The target, a thioredoxin from Gordonia: MEIRALTNSAIGEVLRSDKLVLVDFWAGWCGRYTRFAPVLEAFAAAHGEKVDVRTVNADHEAGLVTTYGISSLPTLLLFSGGRVAATVRNPATLSDLEEQLADHL

The starting antibody Fv: VH: QVQLQQPGAELVKPGASVKLSCKASGYTLGISLMNWVKQRPGQGLEWIGNILTYNGDTHYNEKFKNKATLTVDTSSSTAYMQLSSLTSDDSAVYYCANFTFDGAYWGQGTLVTVSA VL: DIVMTQAAPSVPVTPGESVSISCRSSKSLVDPDVDSYLYWFLQRPGQSPQLLIYRVSNRASGVPDRFSGSGSGTAFTLRISRVEAEDVGVYYCLQFSYPPTTFGAGTKLELK

Predicted complex (target, then binder):
Amino acid sequence: MEIRALTNSAIGEVLRSDKLVLVDFWAGWCGRYTRFAPVLEAFAAAHGEKVDVRTVNADHEAGLVTTYGISSLPTLLLFSGGRVAATVRNPATLSDLEEQLADHL
Amino acid sequence: QVQLQQPGAELVKPGASVKLSCKASGYTLGISLMNWVKQRPGQGLEWIGNILTYNGDTHYNEKFKNKATLTVDTSSSTAYMQLSSLTSDDSAVYYCANFTFDGAYWGQGTLVTVSA
Amino acid sequence: DIVMTQAAPSVPVTPGESVSISCRSSKSLVDPDVDSYLYWFLQRPGQSPQLLIYRVSNRASGVPDRFSGSGSGTAFTLRISRVEAEDVGVYYCLQFSYPPTTFGAGTKLELK
């Protein structure tokens, strides 16, 4: 299952999808992300047919960080119909992420 | 199990460029950070930079920004570092390394010798 | 940039002794939402670095229990109880809690 990067120029088209879109905001070379990346990969493997999983590099996409008010990393936004349906901050495990998104899955 | 495979040595002339490889085996590259580290003989470890393997995003130590170029080929699970405009100061062992949440994996290092 | 300082460039030791190797960071590595990504490596002569301790105090797989790590904030310690001949080499601390990734200069452990 593929996890693709997302940029400011591409987000409008991606969010027009009929699928749920989970967008992970991250700063990719710091230690905090090394804990999180396996959780995101596991989620994409388990839920990728229903949820389009994307990442945003917060160091490169300041416009998106500002637009969505991202104040801590990692932060995940679940989009449904182009609108934010849920926010998850720093999930520790796949189960934690799944539980926080359960009402939407 | 993860293994990072690097060639043992490269002999190059001053002014030339060299492209060093680091092939990951034991898993496919996913979302990971491949780091590159320089060590001159008898000296400590210097971080050169890293590359995010799934999209090619790079971060460099300012000292190496004009010396090193990092790339990745995900289809072959191979990361690369090109060193340009080589001088004798570039003679060193160069490691690739993957630092993870609960581990770290190092290649065996490539000895680069810059000699006329 | 966070500077990692290992004040002792070398430590002579007799086999069987216990030693401590210090590493200090120029900025606190503690964050309410972040583990401290402070790692310890051993580089034996002619070899690649080998992971000993990850995230301050966690021993890597296969590392003898005579190695332990401790510390928080800006001060970190690697302790080796009952030093053995195979422990000879250079010990480096590394932080990657905050960019850029930085190493200490190393502390060489030498047998007397």

The site centered on the target's W29, C30 and G31 and the helix running on through R32, Y33, R35, A37 and E41, with I3, A5, T55 and N57 alongside. VH covered W29 and a largely nonpolar patch around I3 and A37, while VL met G31 and R32. Residues are numbered sequentially along each chain, and antibody residues carry a VH or VL label. All structures and binding effects here were computed, and none was measured. Each step changed the parent, meaning the best design up to that point.

The first step was VL P100S, at a CDR-L3 proline that only grazed the target's W29. Predicted affinity decreased. The variant could not be placed reliably on the target, but the proline may have mattered by holding its loop in shape.

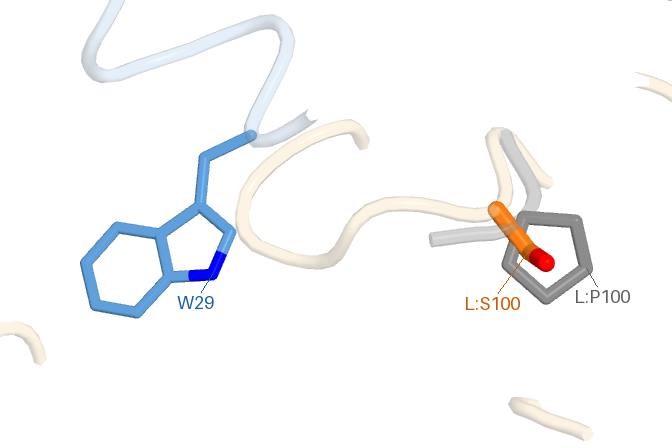
VL P100S near the target's W29, with the old side chain in gray, the new one in orange and target residues in blue. Here and below, any dashes link polar atoms that lie close in one sampled model; the text counts only contacts that most of the models share.

VL V34W replaced a CDR-L1 valine that rested against the target's R32. It came out behind in the prediction, with no dependable binding geometry. Tryptophan was perhaps too bulky for the space beside the arginine.

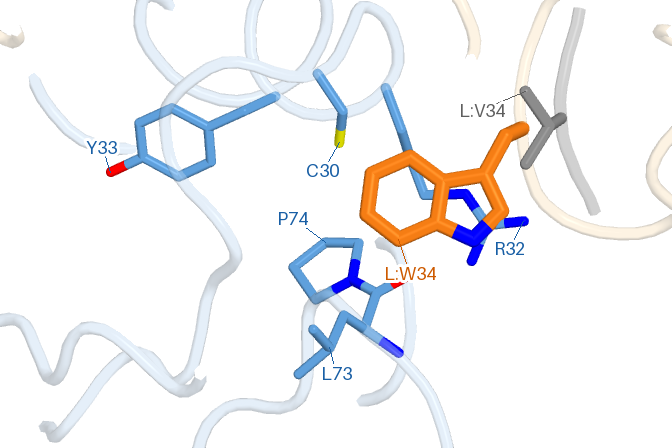
VL V34W overlaid on the parent's pose, near target residues C30, R32 and Y33.

Next came VH I31K with VL T101L. The isoleucine lay against the target's I3, Y33, A37 and E41, and the threonine brushed W29. Predicted affinity fell sharply, and the model settled on no clear pose. A charged lysine would plausibly be costly in that mostly nonpolar patch, even with E41 nearby, though either change could have been responsible.

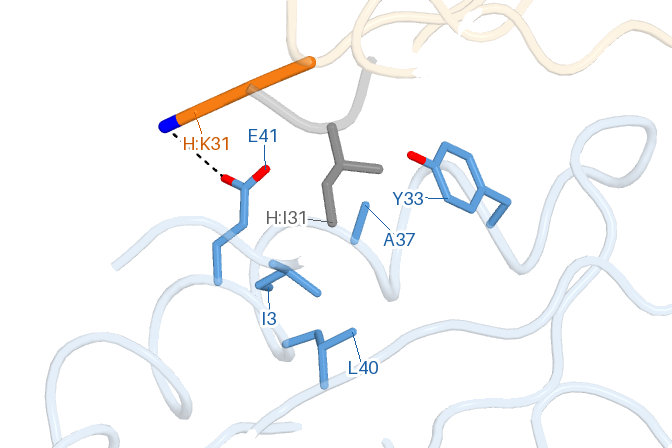
VH I31K among target residues I3, Y33, A37, L40 and E41.

VH D57S and VL F96L altered two hydrogen-bonding positions: the aspartate bonded to the target's N57, and the phenylalanine lay on G31 and bonded to it backbone to backbone. The prediction was about level, so the parent stayed. The serine touched the target's W26, and the leucine kept the backbone bond, which needs no particular side chain. New bonds from VH H59 to the target's D59 and from VL D33 to N90 may have offset losses, including the bond from VL Y37 to G31.

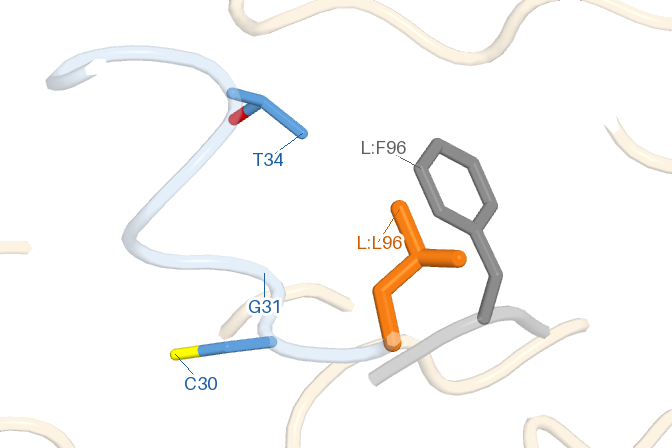
VL F96L beside target residues C30, G31 and T34.

VL D35Y was paired with VL Y37H. The aspartate sat at the edge of the target's R35, while the tyrosine covered G31 and hydrogen-bonded to its backbone. This pair was expected to hurt badly, and its pose was uncertain. Histidine may have been too short to make the bond, and an acid near an arginine was removed as well.

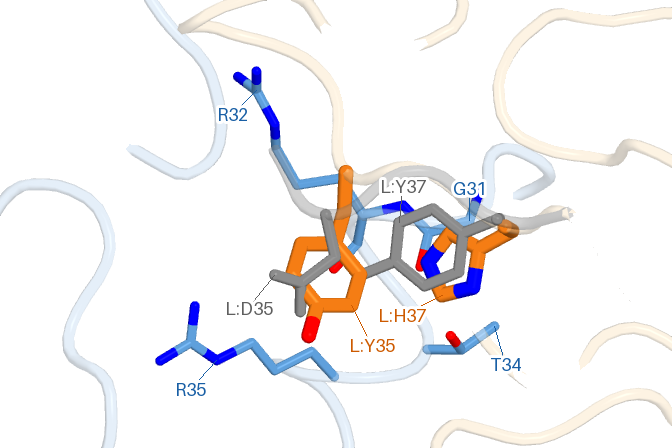
VL Y37H and VL D35Y overlaid on the parent's pose, with target residues G31, R32, T34 and R35.

The following step combined VH L33I, VH L52F and VL F96M, at residues touching the target's W29, W26 and G31, respectively. The variant came out behind in the prediction and gave no trustworthy complex. All three side chains stayed hydrophobic, which suggested that shape mattered too.

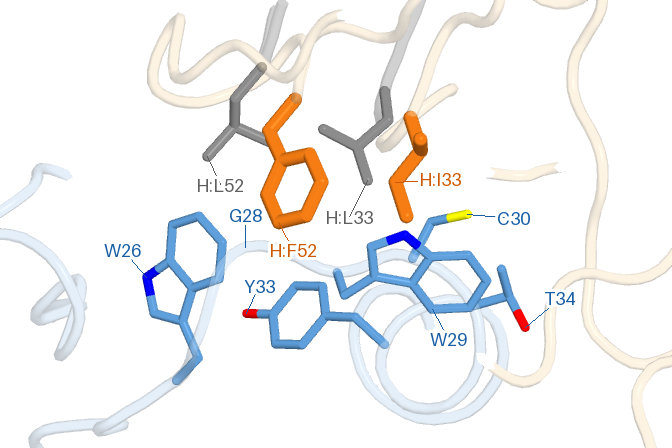
VH L52F and VH L33I around target residues W26, W29, C30 and Y33.

VH N50D, VH Y54P and VL P99G were then made together. The asparagine skimmed the target's W29, the proline pressed on it, and the tyrosine touched A5 and hydrogen-bonded to T55. Predicted affinity went down, with no firm placement to inspect. Adding one proline and removing another could have disturbed both loops.

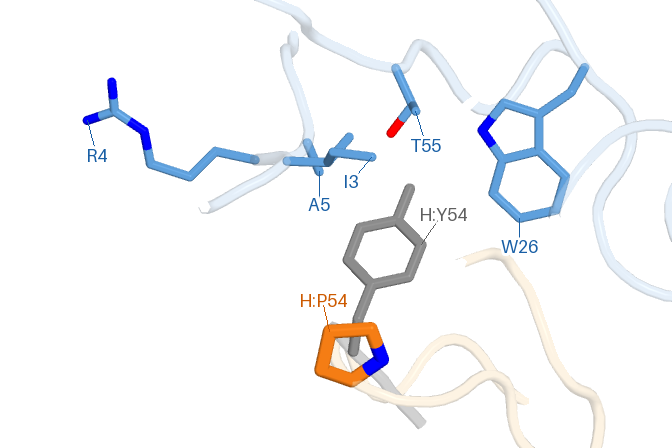
VH Y54P overlaid on the parent's pose, near target residues I3, A5, W26 and T55.

Another step brought VH I31M, VH Y54V and VH D57T. The isoleucine occupied the patch between the target's I3 and its helix, the tyrosine met A5 and T55, and the aspartate bonded to N57. Predicted affinity increased, and this became the parent. Methionine kept the isoleucine's packing partners and also reached the target's L40. Valine settled against I3, threonine lay on N57, and VH H59 gained a hydrogen bond to N57. The longer, flexible methionine may have filled the patch better, though this step could not divide the credit.

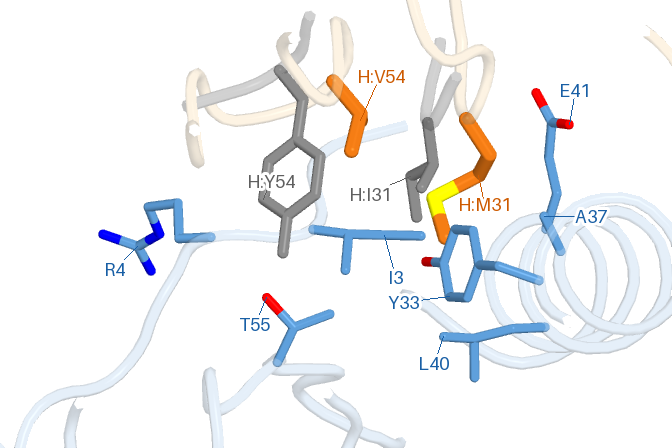
VH I31M and VH Y54V with target residues I3, Y33, A37, L40, E41 and T55.

On that parent, VH M31I was tried with VH S32L and VL Y37S. The methionine reached the target's L40, the serine had no lasting contact, and the tyrosine bonded to G31 and leaned on R32. The trio came out far behind in the prediction, without a reliable pose. Shortening a contact residue in each chain probably loosened both sides of the interface.

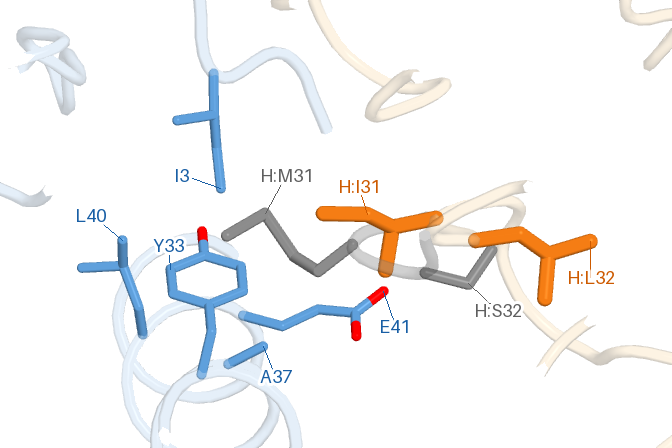
VH M31I and VH S32L overlaid on the parent's pose, facing target residues I3, Y33, A37, L40 and E41.

VH L52A and VH F101Y changed a leucine touching the target's Y33 and a phenylalanine lying on T34 and R35. Together they were expected to help, and both were carried forward. Alanine sat against the target's W29, while tyrosine kept the old ring's partners. VH M31 gained a backbone hydrogen bond to the target's Y33, VH L33 reached C30 and VH V54 reached T55, although bonds from CDR-H2 to T55 and N57 were lost. The smaller alanine may have let VH sit closer, but neither change was tested alone.

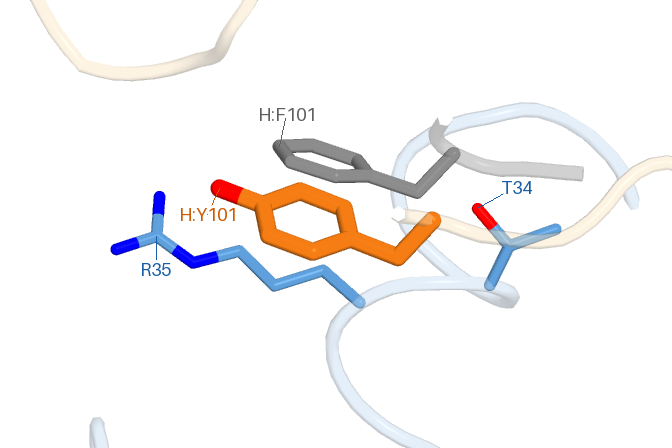
VH F101Y against target residues T34 and R35.

VL Y37S was then made by itself, at the tyrosine that bonded to the target's G31 backbone and touched R32. Predicted affinity decreased. Serine hardly reached G31, and VH L33 lost its contact with C30. Serine has a hydroxyl too, but the ring was apparently needed to carry it far enough and to cover the glycine.

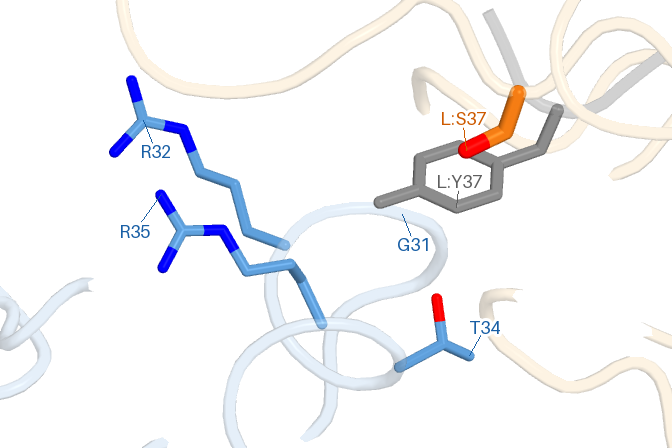
VL Y37S with target residues G31, R32, T34 and R35.

VH S32Y, VH L33H and VL Y37D came next. The serine grazed the target's Y33, the leucine nestled among W29, C30 and Y33, and the tyrosine held G31. The prediction put this variant far behind and offered no dependable structure. A polar histidine in a nonpolar nook and the loss of the VL tyrosine were both plausible causes.

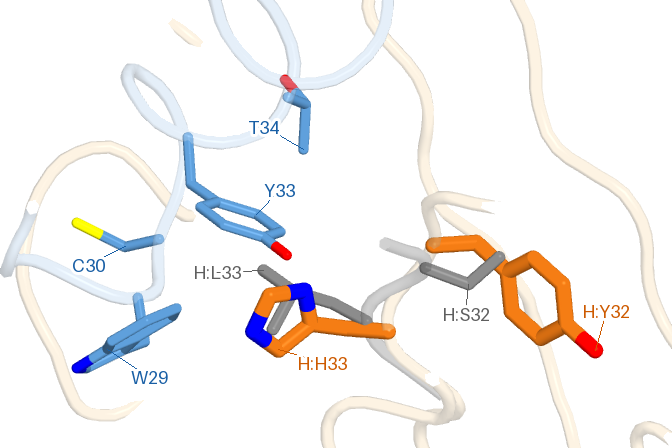
VH L33H and VH S32Y overlaid on the parent's pose, near target residues W29, C30, Y33 and T34.

VH Y101E swapped the ring lying on the target's T34 and R35 for an acid. It was expected to hurt. Glutamate still touched R35 but formed no salt bridge and let go of T34, which VL Y37 picked up. VH L33 also lost the target's C30. A broad aromatic face seemed to suit this spot better than an opposite charge.

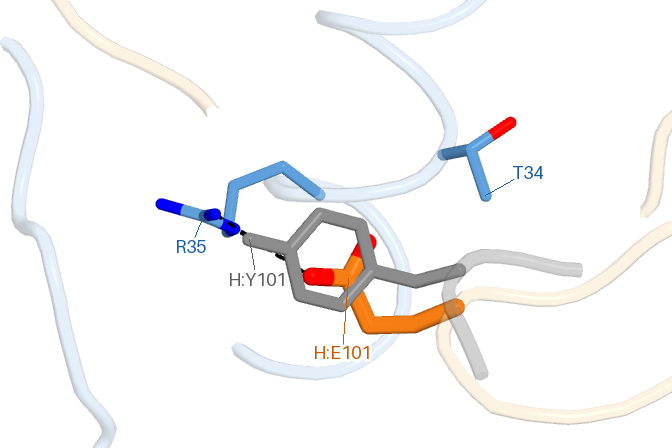
VH Y101E beside target residues T34 and R35.

VH N55L replaced an asparagine in faint contact with the target's A5, W29 and N57. Predicted affinity was essentially unchanged, and the parent was kept. Leucine packed against those residues and T55, while VH V54 lost T55. Across the interface, VL P32 met the target's R32, and VL D33 touched R35 and bonded to N90. The added contacts did not translate into a computed gain.

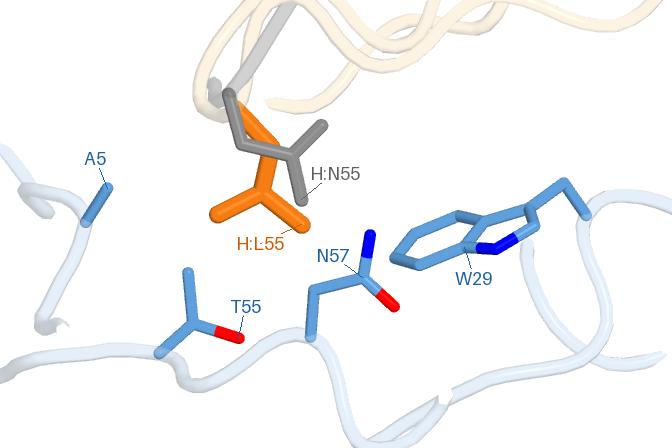
VH N55L among target residues A5, W29, T55 and N57.

VL V34Q changed the valine resting on the target's R32. It came out ahead in the prediction and became the parent. Glutamine made no steady contact itself, but VL P32 packed against R32, and VL D33 met R35 and bonded to N90. A polar residue may have suited this charged edge better than valine or tryptophan. The same neighboring contacts had appeared in the previous step without benefit, however, so they did not fully explain the result.

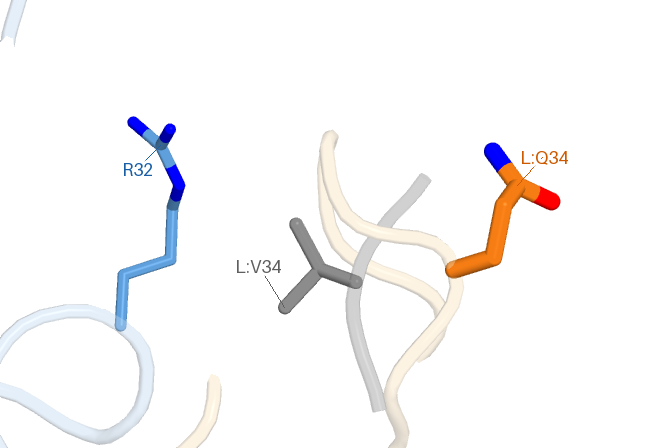
VL V34Q near the target's R32.

VH M31I, now alone, replaced the methionine that touched the target's I3, Y33, A37, L40 and E41 and made backbone hydrogen bonds to Y33 and E41. Predicted affinity dropped steeply. Isoleucine kept the other contacts, including L40, but lost both the packing and the bond with Y33. This isolated methionine's contribution and suggested that its unbranched chain mattered for the fit against Y33.

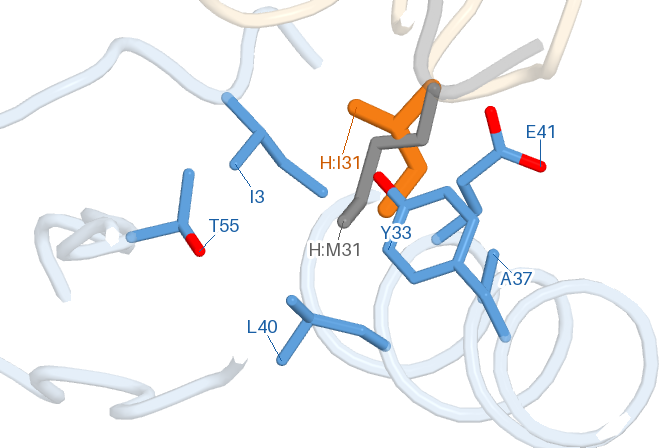
VH M31I with target residues I3, Y33, A37, L40 and E41.

VH F99Y, VH Y101L and VL F96Y changed rings that, respectively, brushed the target's T34, lay on R35 and covered G31. The combination came out well behind in the prediction. The new residues kept those contacts, VL Y96 added the target's C30, and VL Y37 bonded to R35. However, VL D33 lost its salt bridge to R32 and its packing on R35, VL P32 left R32, and VL R55 ended up near the like-charged R35. Poorer charge pairing was a likely cause, though no single change could be blamed.

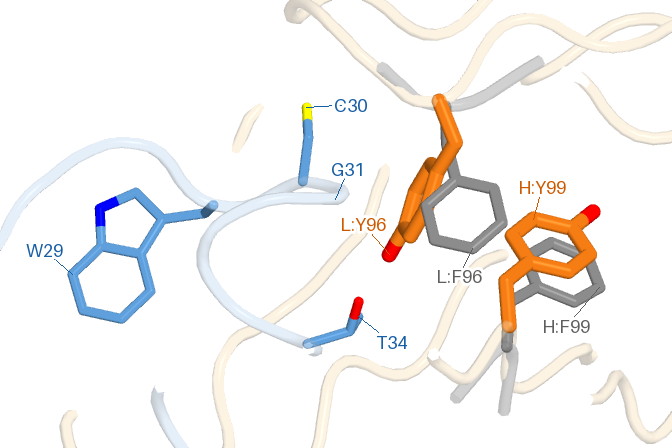
VL F96Y and VH F99Y near target residues W29, C30, G31 and T34.

The best design carried VH I31M, L52A, Y54V, D57T and F101Y, together with VL V34Q. It came out far ahead of the start in the prediction, with a confidently modelled interface.

Its sequence: VH: QVQLQQPGAELVKPGASVKLSCKASGYTLGMSLMNWVKQRPGQGLEWIGNIATVNGTTHYNEKFKNKATLTVDTSSSTAYMQLSSLTSDDSAVYYCANFTYDGAYWGQGTLVTVSA VL: DIVMTQAAPSVPVTPGESVSISCRSSKSLVDPDQDSYLYWFLQRPGQSPQLLIYRVSNRASGVPDRFSGSGSGTAFTLRISRVEAEDVGVYYCLQFSYPPTTFGAGTKLELK

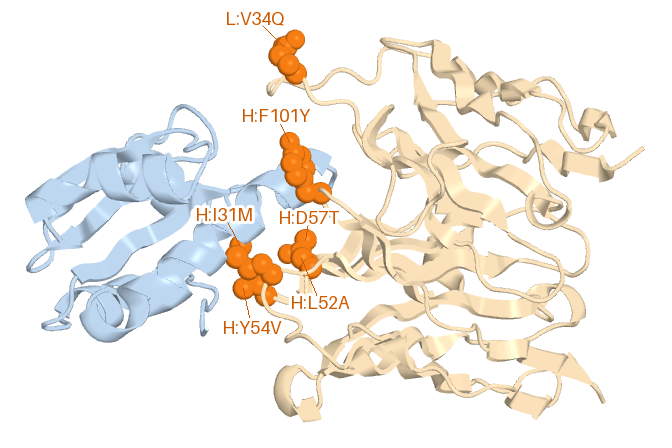
The whole final complex, with the target in pale blue, the antibody in pale orange and the side chains that differ from the start as orange spheres.

Against this target, the predictions favored methionine at VH 31, filling the patch formed by the target's I3, Y33, A37, L40 and E41. The target's W29 was surrounded by VH L33, A52, T57 and H59, and the compact residues at VH 52, 54 and 57 were favored as parts of combined changes. The target's G31 called for tyrosine at VL 37 and a backbone hydrogen bond from VL 96. Its R32 and R35 were best met by an aromatic ring at VH 101 and the salt-bridging aspartates VL D33 and D35, with a polar glutamine at VL 34.

The predictions argued against isoleucine at VH 31, tryptophan at VL 34, glutamate at VH 101 and serine in place of VL P100. Every variant that gave up VL Y37 also came out behind. Combined changes suggested, less firmly, keeping charge out of the VH 31 patch, polar residues away from VH 33 and positive side chains clear of the target's R35.